User: Which surface of the target, a HicB family protein from Variovorax, does this antibody Fv cover?
Target sequence: MRHSQKHRGKTIVVHARHREHRHGYAWTYSVEELPAIAGCGITGDDPGAREIALRQAMCAARRAIDQLDEARIPPGGGTPGLAMG
Starting Fv: VH: EVQLQESGPSLVKPSQTLSLTCSVTGDSAEIVAVSWIRKFPGNKLEYMGYISFDGSTRYHPSLKSRISITRDTSKNQHYLQLSSVTTEDTATYYCANRLFEYWGEGTLVTVSA VL: DIVLTQSPATLSVTPGDSVSLSCRASQSVNRFLHWYQQKSHESPRLLIKYASTLESGIPSRFSGSGSGTDFTLSINSVETEDFGMYFCQQLYSYPVTFGGGTKLEIK

Folding the sequences together gives this model.
């Protein structure tokens, strides 16, 4: 399932797919305008897990974009809170 | 962990189409977006393009008329086709994930008459 | 396309020396600059992401700094396993581009 959203002028794209041969959903996000901003994660099989995965992906993407200040943490697969430390 | 492996012919004749496969295995292989990169003799690296898992692609402008990147999601395989090759396309070809954290071993493709 | 210029082209050192490799971008790439090592007959290996974040499994003698247009990869106390090619890469805008590389070789 693919979802797209604009956030601060950036186009977020998220996906979630049920994991073949495993429980839960794998999710990803990317930002069309910014090659360096992408990430992924995994959820369990709880009720509503697919919608949770899409929500987690979107939240991660929005957070990564919000932290795009030159003095802030790296976006994408980076860890939040990694500012100049 | 994700592993990538390139495969395909090592010799291609000028004017033909170069065709390579990137096979992706490991945890979460099904959601890996793949980039293709090549290294020319002389150690120059060139990003060629990528395909995301929704099938959308982005190509280097210099290759746009000759390149096609496709994916078979059921096999976790990605395919590079480069048409009308010349000897200038001789290079080692790599596939990698979107953020270039995992790279395949690379495969040398020689374009020669 | 954003051009990345690496200098020097070749750097000859003795194990134990500390060195700095330069990468300069033709326009700002913010912090979206990664560093890779490539030894003979191997694939590139990610060392530093986002200018200064050390990739998991990479020895702490490697470090990166800079933002905007000027970036540095530093290696404290070079070890024999460190000899090889080093590339910078920008992921600020498409197309993604690489620098021409610096060869680190034994003096």
């Amino acid at each position: 399932m693919r979802h797209s959203q604009k956030h601060r002028g950036k186009t977020i794209v998220v996906h979630a797919r049920h994991r073949e041969h495993r429980h839960g959903y794998a999710w990803t996000y990317s930002v069309e305008e910014l090659p360096a901003i992408a990430g992924c994660g995994i959820t369990g099989d709880d009720p509503g897990a697919r919608e949770i995965a899409l929500r987690q992906a979107m939240c991660a993407a929005r957070r990564a974009i919000d932290q795009l200040d030159e003095a802030r943490i790296p976006p994408g697969g980076g860890t939040p809170g990694l500012a100049m430390g | 962990e994700v592993q990538l492996q390139e495969s395909g012919p090592s010799l291609v004749k000028p004017s033909q189409t170069l065709s390579l496969t990137c096979s992706v295995t490991g945890d979460s292989a099904e959601i890996v977006a793949v980039s293709w990169i090549r290294k020319f003799p002389g150690n120059k690296l060139e990003y060629m393009g990528y395909i995301s898992f929704d099938g959308s692609t982005r190509y280097h402008p210099s290759l746009k008329s000759r390149i096609s990147i496709t994916r078979d999601t059921s096999k976790n395989q990605h395919y590079l086709q480069l048409s009308s090759v010349t000897t200038e396309d001789t290079a080692t070809y790599y596939c990698a994930n979107r953020l270039f954290e995992y790279w395949g071993e690379g495969t040398l493709v020689t374009v020669s008459a | 396309d954003i051009v990345l210029t690496q200098s020097p082209a070749t750097l000859s050192v003795t194990p134990g020396d500390s060195v700095s490799l330069s990468c300069r971008a033709s326009q700002s790439v913010n912090r979206f600059l990664h560093w890779y090592q490539q030894k003979s007959h191997e694939s590139p290996r990610l060392l530093i992401k986002y200018a200064s974040t050390l990739e998991s499994g990479i020895p702490s003698r490697f470090s990166g700094s800079g933002s905007g247009t000027d970036f540095t990869l530093s290696i404290n106390s070079v070890e024999t396993e460190d000899f090889g090619m080093y590339f910078c890469q920008q992921l600020y805008s498409y197309p993604v581009t690489f620098g021409g590389g610096t060869k680190l070789e034994i003096k």

Model: The heavy chain lies across the strands bearing target His15, Thr28 and Ala38, while the light chain meets the loop at target Pro35 and Ala36 and reaches helical Leu68. All structures and binding effects here are predictions rather than measurements. Numbering runs sequentially along each chain, and the baseline is the best design so far.

User: If heavy S28G and L99F are made, would you expect a stronger or weaker binder?

Model: Weaker, by prediction. Gly28 gives up serine's faint contact in CDR-H1, and Phe99 in CDR-H3 reaches only the target alanines that leucine already covers, Ala36 and Ala38. The Fv shifts, and heavy Asp27 loses its salt bridge to target Arg19. Either mutation could be responsible.

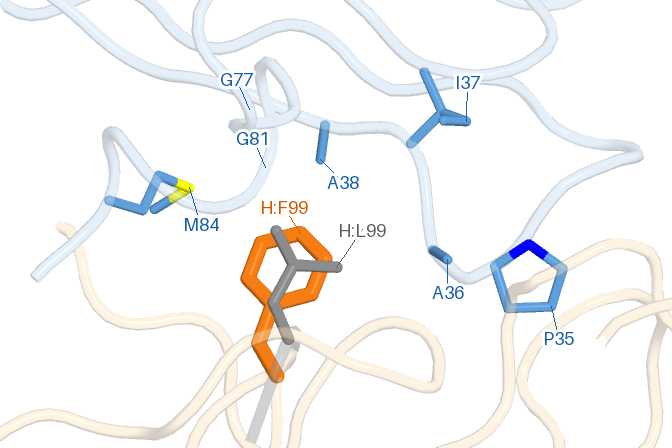
Heavy L99F near target Ala36 and Ala38, with the old side chain gray, the new one orange and the target blue. Throughout, dashed lines are the polar contacts of just the one model drawn; the text follows the consensus of the predictions, so the two can differ.

User: Are light L91N and S93P an upgrade over the baseline?

Model: No, they are a large predicted downgrade. In CDR-L3, Leu91 rests against target Ala36 and makes a backbone hydrogen bond with it, while Ser93 grazes Pro35. The new design cannot be placed reliably. A polar asparagine may suit this nonpolar spot poorly, or proline may distort the loop.

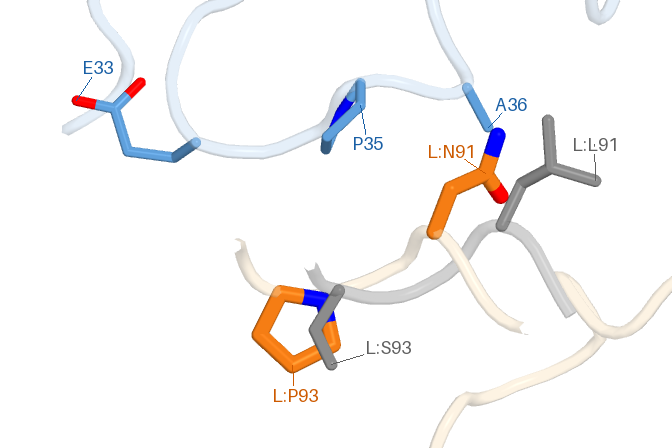
Light L91N and S93P beside target Glu33, Pro35 and Ala36.

User: Should heavy D27E with light Y50F and Y94V be considered a downgrade?

Model: Yes, a predicted downgrade. Heavy Asp27 pairs with target Arg19 and Arg22, but glutamate keeps only Arg22. Light Phe50 touches target Ala36 and Met84, yet lacks the hydroxyl for tyrosine's hydrogen bond to the Ala36 backbone. Light Val94 still meets target Pro35. The Fv moves, and the lost polar bonds plausibly contribute to the decline.

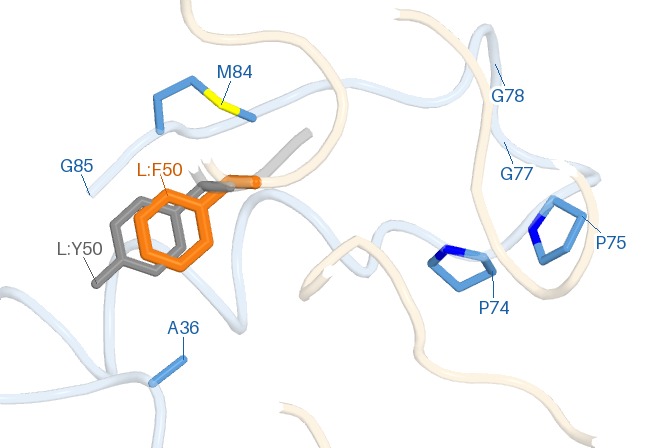
Light Y50F near target Ala36 and Met84.

User: Do heavy F53P and R98K with light N30S impair binding?

Model: No, they improve predicted binding, and this becomes the baseline. Heavy Pro53 in CDR-H2 touches target His15 as phenylalanine does, heavy Lys98 only skims the target, like arginine, and light residue 30 has no lasting contact either way. Light Leu91 gains target Pro35, but the contacts explain little of the improvement.

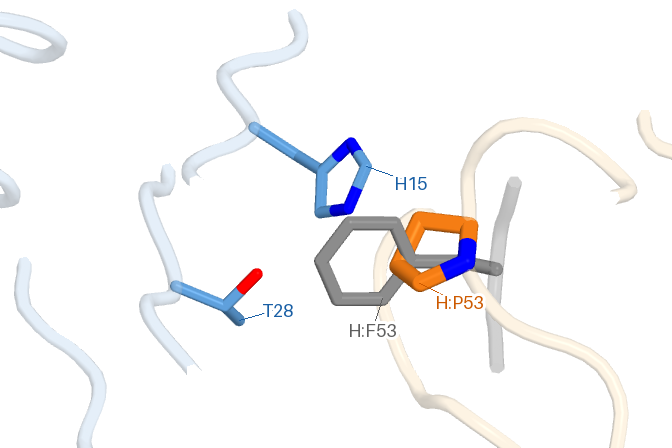
Heavy F53P beside target His15 and Thr28.

User: How does reverting with heavy P53F alone alter the interaction?

Model: The predicted interaction is diminished, so proline stays. Phenylalanine adds target Thr28 to the His15 contact, but heavy Glu30 loses touch with target Arg17. This isolates a benefit of proline, whose compact, rigid ring may hold the loop in a better shape.

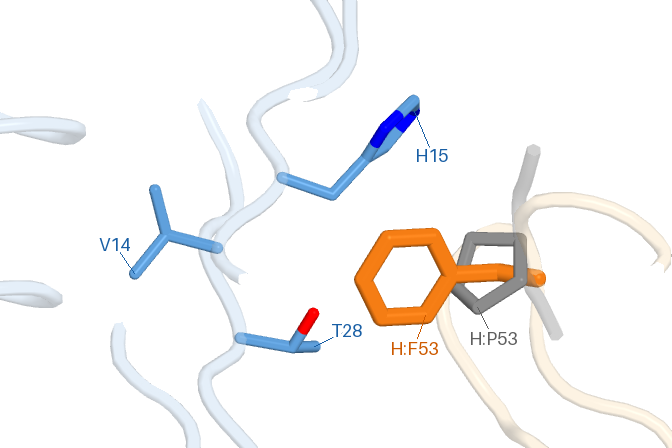
Heavy P53F near target Val14, His15 and Thr28.

User: Would you call a design with heavy S28F and I31V stronger or weaker?

Model: Stronger in the model, and both mutations carry forward. Where serine hardly reaches the target, Phe28 lies against the strand at Cys40, Gly41 and Ile42, a largely nonpolar patch that should suit a flat ring. The smaller Val31 keeps target Arg17, Ala26, Trp27 and Thr28 but releases His15 and Ala16. The Fv resettles, giving up heavy Asp27's salt bridge to target Arg22.

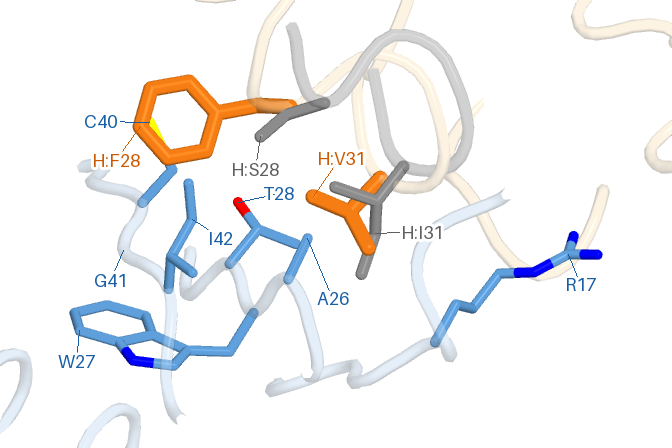
Heavy I31V and S28F with target Ala26, Thr28, Cys40 and Ile42.

User: Are heavy E30W and light L91W an upgrade?

Model: No, the prediction is a steep downgrade. Heavy Glu30 lies along target Arg17 and Arg19 and hydrogen bonds to the Glu20 backbone, while light Leu91 sits against target Pro35 and Ala36. With the tryptophans, no dependable binding arrangement emerges. Excess bulk at either site, or the lost negative charge, could be the cause.

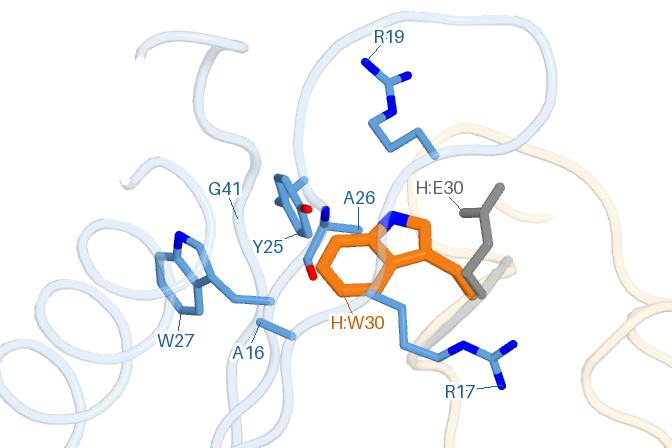
Heavy E30W, overlaid on the baseline's pose, near target Arg17 and Arg19.

User: Should the double reversion, heavy F28S and P53F, count as a downgrade?

Model: Yes, it is predicted to be one. Ser28 abandons target Cys40, Gly41 and Ile42, and Phe53 again adds Thr28 to His15. Heavy Asp27 regains its salt bridge to target Arg22, evidently without compensating. Since P53F is unfavorable alone, this does not isolate the value of Phe28.

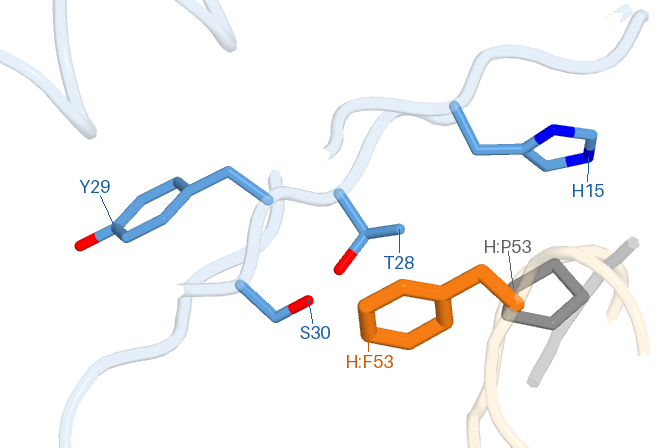
Heavy P53F beside target His15 and Thr28.

User: Does heavy S52F impair binding?

Model: No, modelled binding improves, making this the baseline. Serine has no persistent contact, whereas the CDR-H2 phenylalanine spans target Val13, Val14 and His15 on one strand and Thr28, Tyr29 and Ser30 on another. The Fv adjusts, and heavy Arg58 and Lys98 gain hydrogen bonds to the backbones of target Glu32 and Pro35, respectively. This mutation earns the credit alone, probably by burying unused surface.

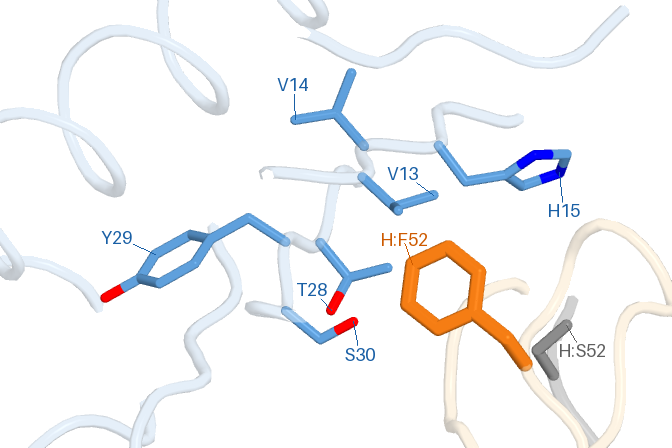
Heavy S52F with target Val13 to His15 and Thr28 to Ser30.

User: How do heavy F28Y and L99F alter the interaction?

Model: It is greatly diminished in the prediction. Tyr28 keeps target Cys40, Gly41 and Ile42 but loses Pro80, which phenylalanine reaches in this baseline. Phe99 again covers just target Ala36 and Ala38. A hydroxyl on a nonpolar patch or crowding at heavy 99 might hurt, though such modest contact changes hardly explain the drop.

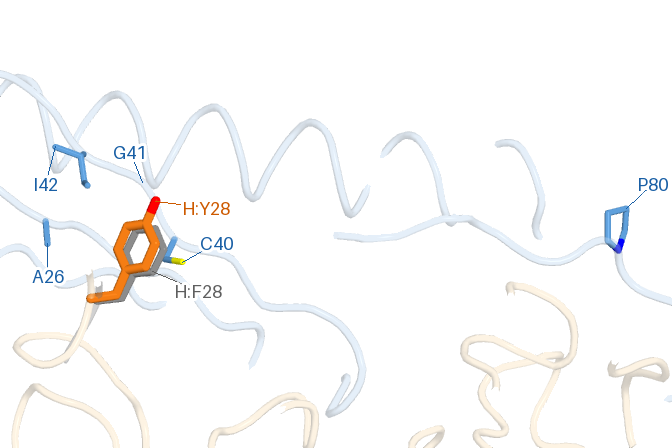
Heavy F28Y near target Cys40, Gly41, Ile42 and Pro80.

User: With light L91F, would you expect a stronger or weaker binder?

Model: Weaker, as modelled. Phenylalanine preserves the contact and backbone hydrogen bond with target Ala36 but loses Pro35, and light Tyr50 loses its own bond to Ala36. Leucine's branched, nonpolar shape seems to fit this loop better, consistent with the asparagine and tryptophan designs.

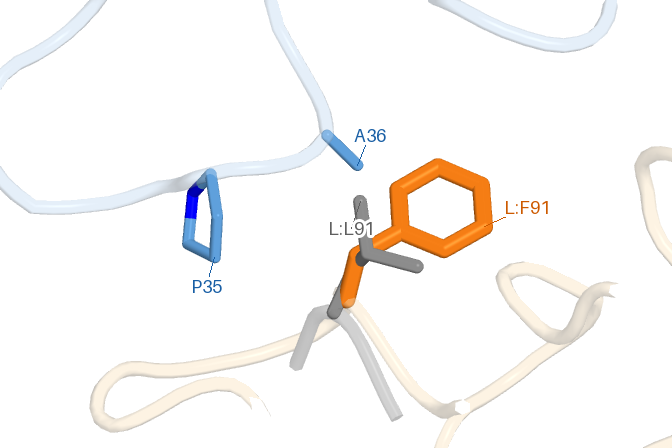
Light L91F beside target Pro35 and Ala36.

User: Is light Y92F an upgrade?

Model: No, it is a predicted sideways move, so tyrosine stays. Both rings merely brush target Glu33 and Pro35, with phenylalanine also grazing Leu34 and Arg72. The hydroxyl appears to matter little here.

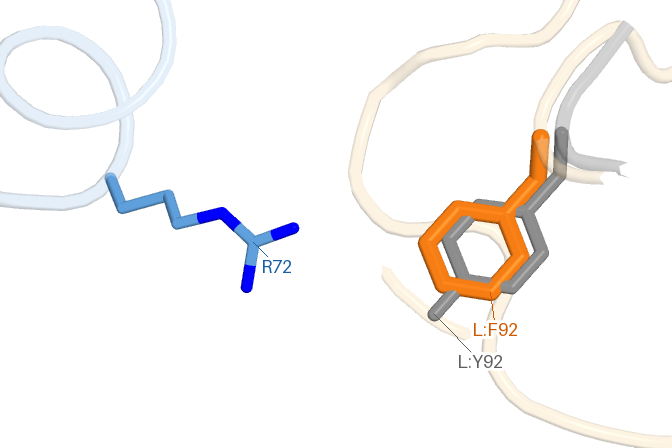
Light Y92F near target Arg72.

User: Should heavy L99Y with light Y92W be considered a downgrade?

Model: Yes, a large one by prediction. Heavy Tyr99 hydrogen bonds to the backbone of target Ala38 and Gly39 but leaves Ala36, while light Trp92 remains peripheral. The Fv shifts, and heavy Glu30 and Val31 lose contacts. A ring at heavy 99 may displace the binder, although it never appears without another mutation.

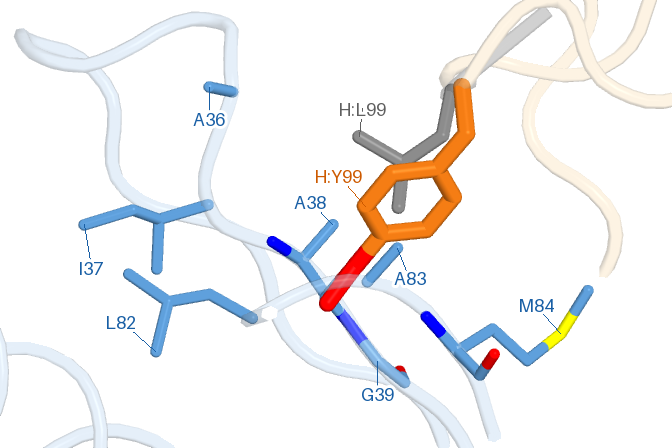
Heavy L99Y near target Ala36, Ala38 and Gly39.

User: Do light S30R and Y50H impair binding?

Model: No, predicted binding is left about intact, and the baseline stands. Arg30 in CDR-L1 gains a hydrogen bond to the backbone of target Leu68, which serine does not reach, while His50 in CDR-L2 loses tyrosine's bond to target Ala36. The effects may cancel, or both may be small.

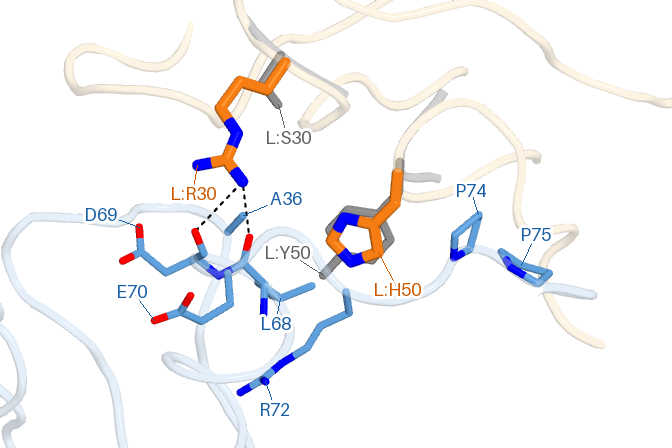
Light S30R and Y50H with target Ala36 and Leu68.

User: How do light T53L and Y94F alter the interaction?

Model: They leave the modelled interaction essentially unaltered, and neither is kept. Light residue 53 makes no lasting contact as threonine or leucine. Light Phe94 touches target Pro35 more faintly than tyrosine, and heavy Lys98 loses its hydrogen bond there, apparently at little cost.

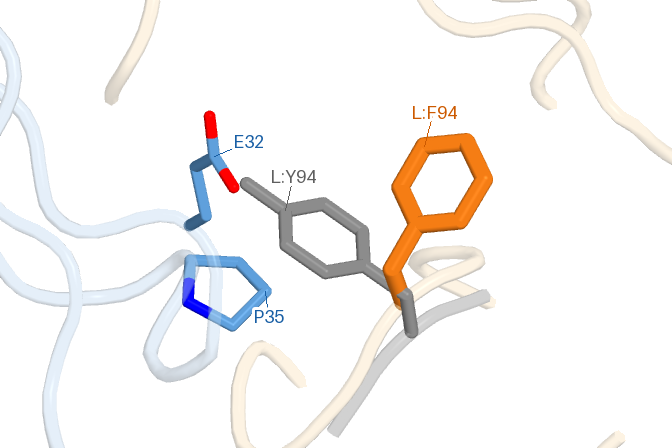
Light Y94F near target Glu32 and Pro35.

User: Would heavy V31F and R58N with light K49M give a stronger or weaker binder?

Model: Much weaker, the prediction says. Heavy Phe31 touches target Arg17 and Ala26 but loses valine's contacts with Ala16, Trp27 and Thr28, and nearby heavy Phe28 leaves target Cys40 and Gly41, suggesting the ring is too big. The shorter heavy Asn58 also forfeits the hydrogen bond to target Glu32. Light residue 49, in the framework, stays out of steady contact.

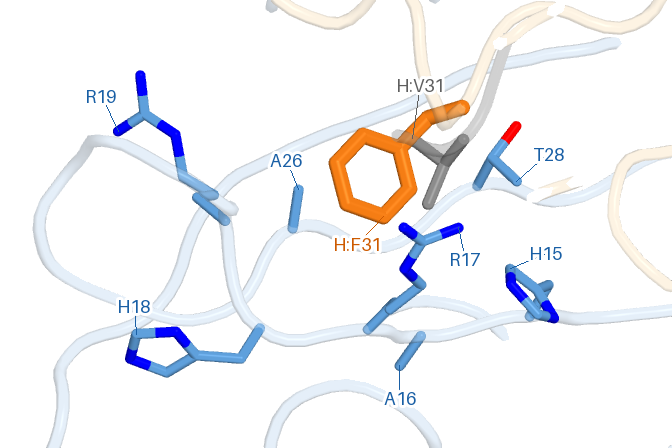
Heavy V31F near target Ala16, Arg17, Ala26 and Thr28.

User: Are heavy E30S and V31L an upgrade?

Model: No, they are a large predicted downgrade. Ser30 scarcely reaches target Arg17 and loses Arg19 and the Glu20 hydrogen bond. Leu31 adds target His15 and Arg17, but the Fv moves and heavy Phe52 loses target Val13, Val14 and Thr28. Losing glutamate, enlarging valine or both may unseat the heavy chain.

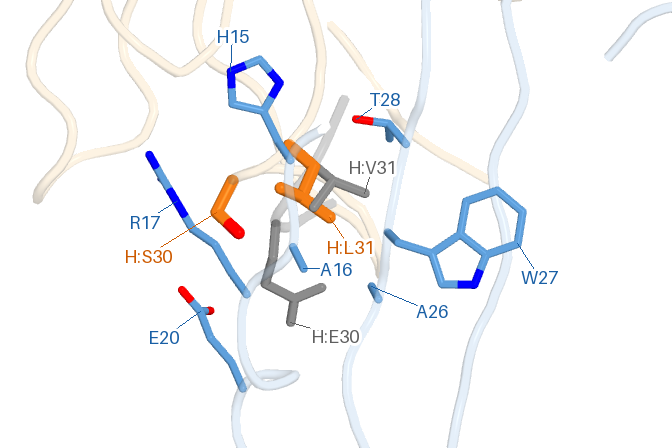
Heavy V31L and E30S near target His15, Arg17, Glu20 and Thr28.

User: Which design is best overall?

Model: The one carrying heavy S28F, I31V, S52F, F53P and R98K with light N30S. It has a confidently modelled interface and is predicted to bind far better than the starting Fv.
Its sequence: VH: EVQLQESGPSLVKPSQTLSLTCSVTGDFAEVVAVSWIRKFPGNKLEYMGYIFPDGSTRYHPSLKSRISITRDTSKNQHYLQLSSVTTEDTATYYCANKLFEYWGEGTLVTVSA VL: DIVLTQSPATLSVTPGDSVSLSCRASQSVSRFLHWYQQKSHESPRLLIKYASTLESGIPSRFSGSGSGTDFTLSINSVETEDFGMYFCQQLYSYPVTFGGGTKLEIK

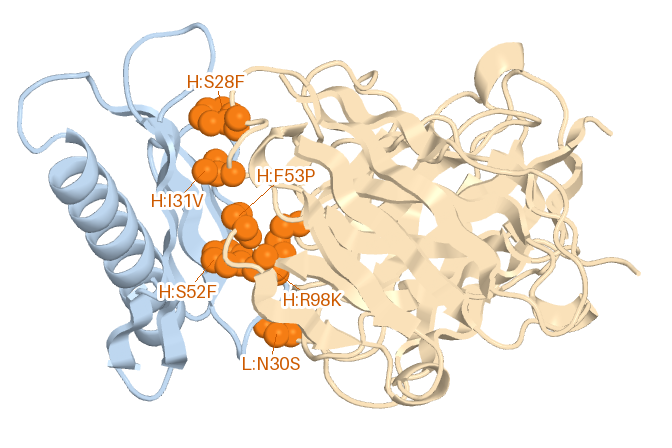
The final complex, with the target pale blue, the binder pale orange and side chains that differ from the start as orange spheres.

User: What does this target want from a binder?

Model: The predictions favor phenylalanine at heavy 52, across the strands around target His15 and Thr28, with a compact proline at heavy 53. Both have support from single mutations, as does leucine over phenylalanine at light 91, against target Pro35 and Ala36.

Combined mutations suggest, less firmly, phenylalanine at heavy 28 over target Cys40 to Ile42, glutamate at heavy 30 beside target Arg17 and Arg19, a small valine at heavy 31 and leucine at heavy 99. Heavy Arg58 and light Tyr50 add hydrogen bonds to the target backbone, while light 53 and 92 appear tolerant of modest changes.

The predictions favor avoiding extra bulk where the fit already looks snug, especially rings at heavy 31, 53 and 99 and light 91. Large nonpolar side chains seem to pay off where a small residue leaves target surface uncovered.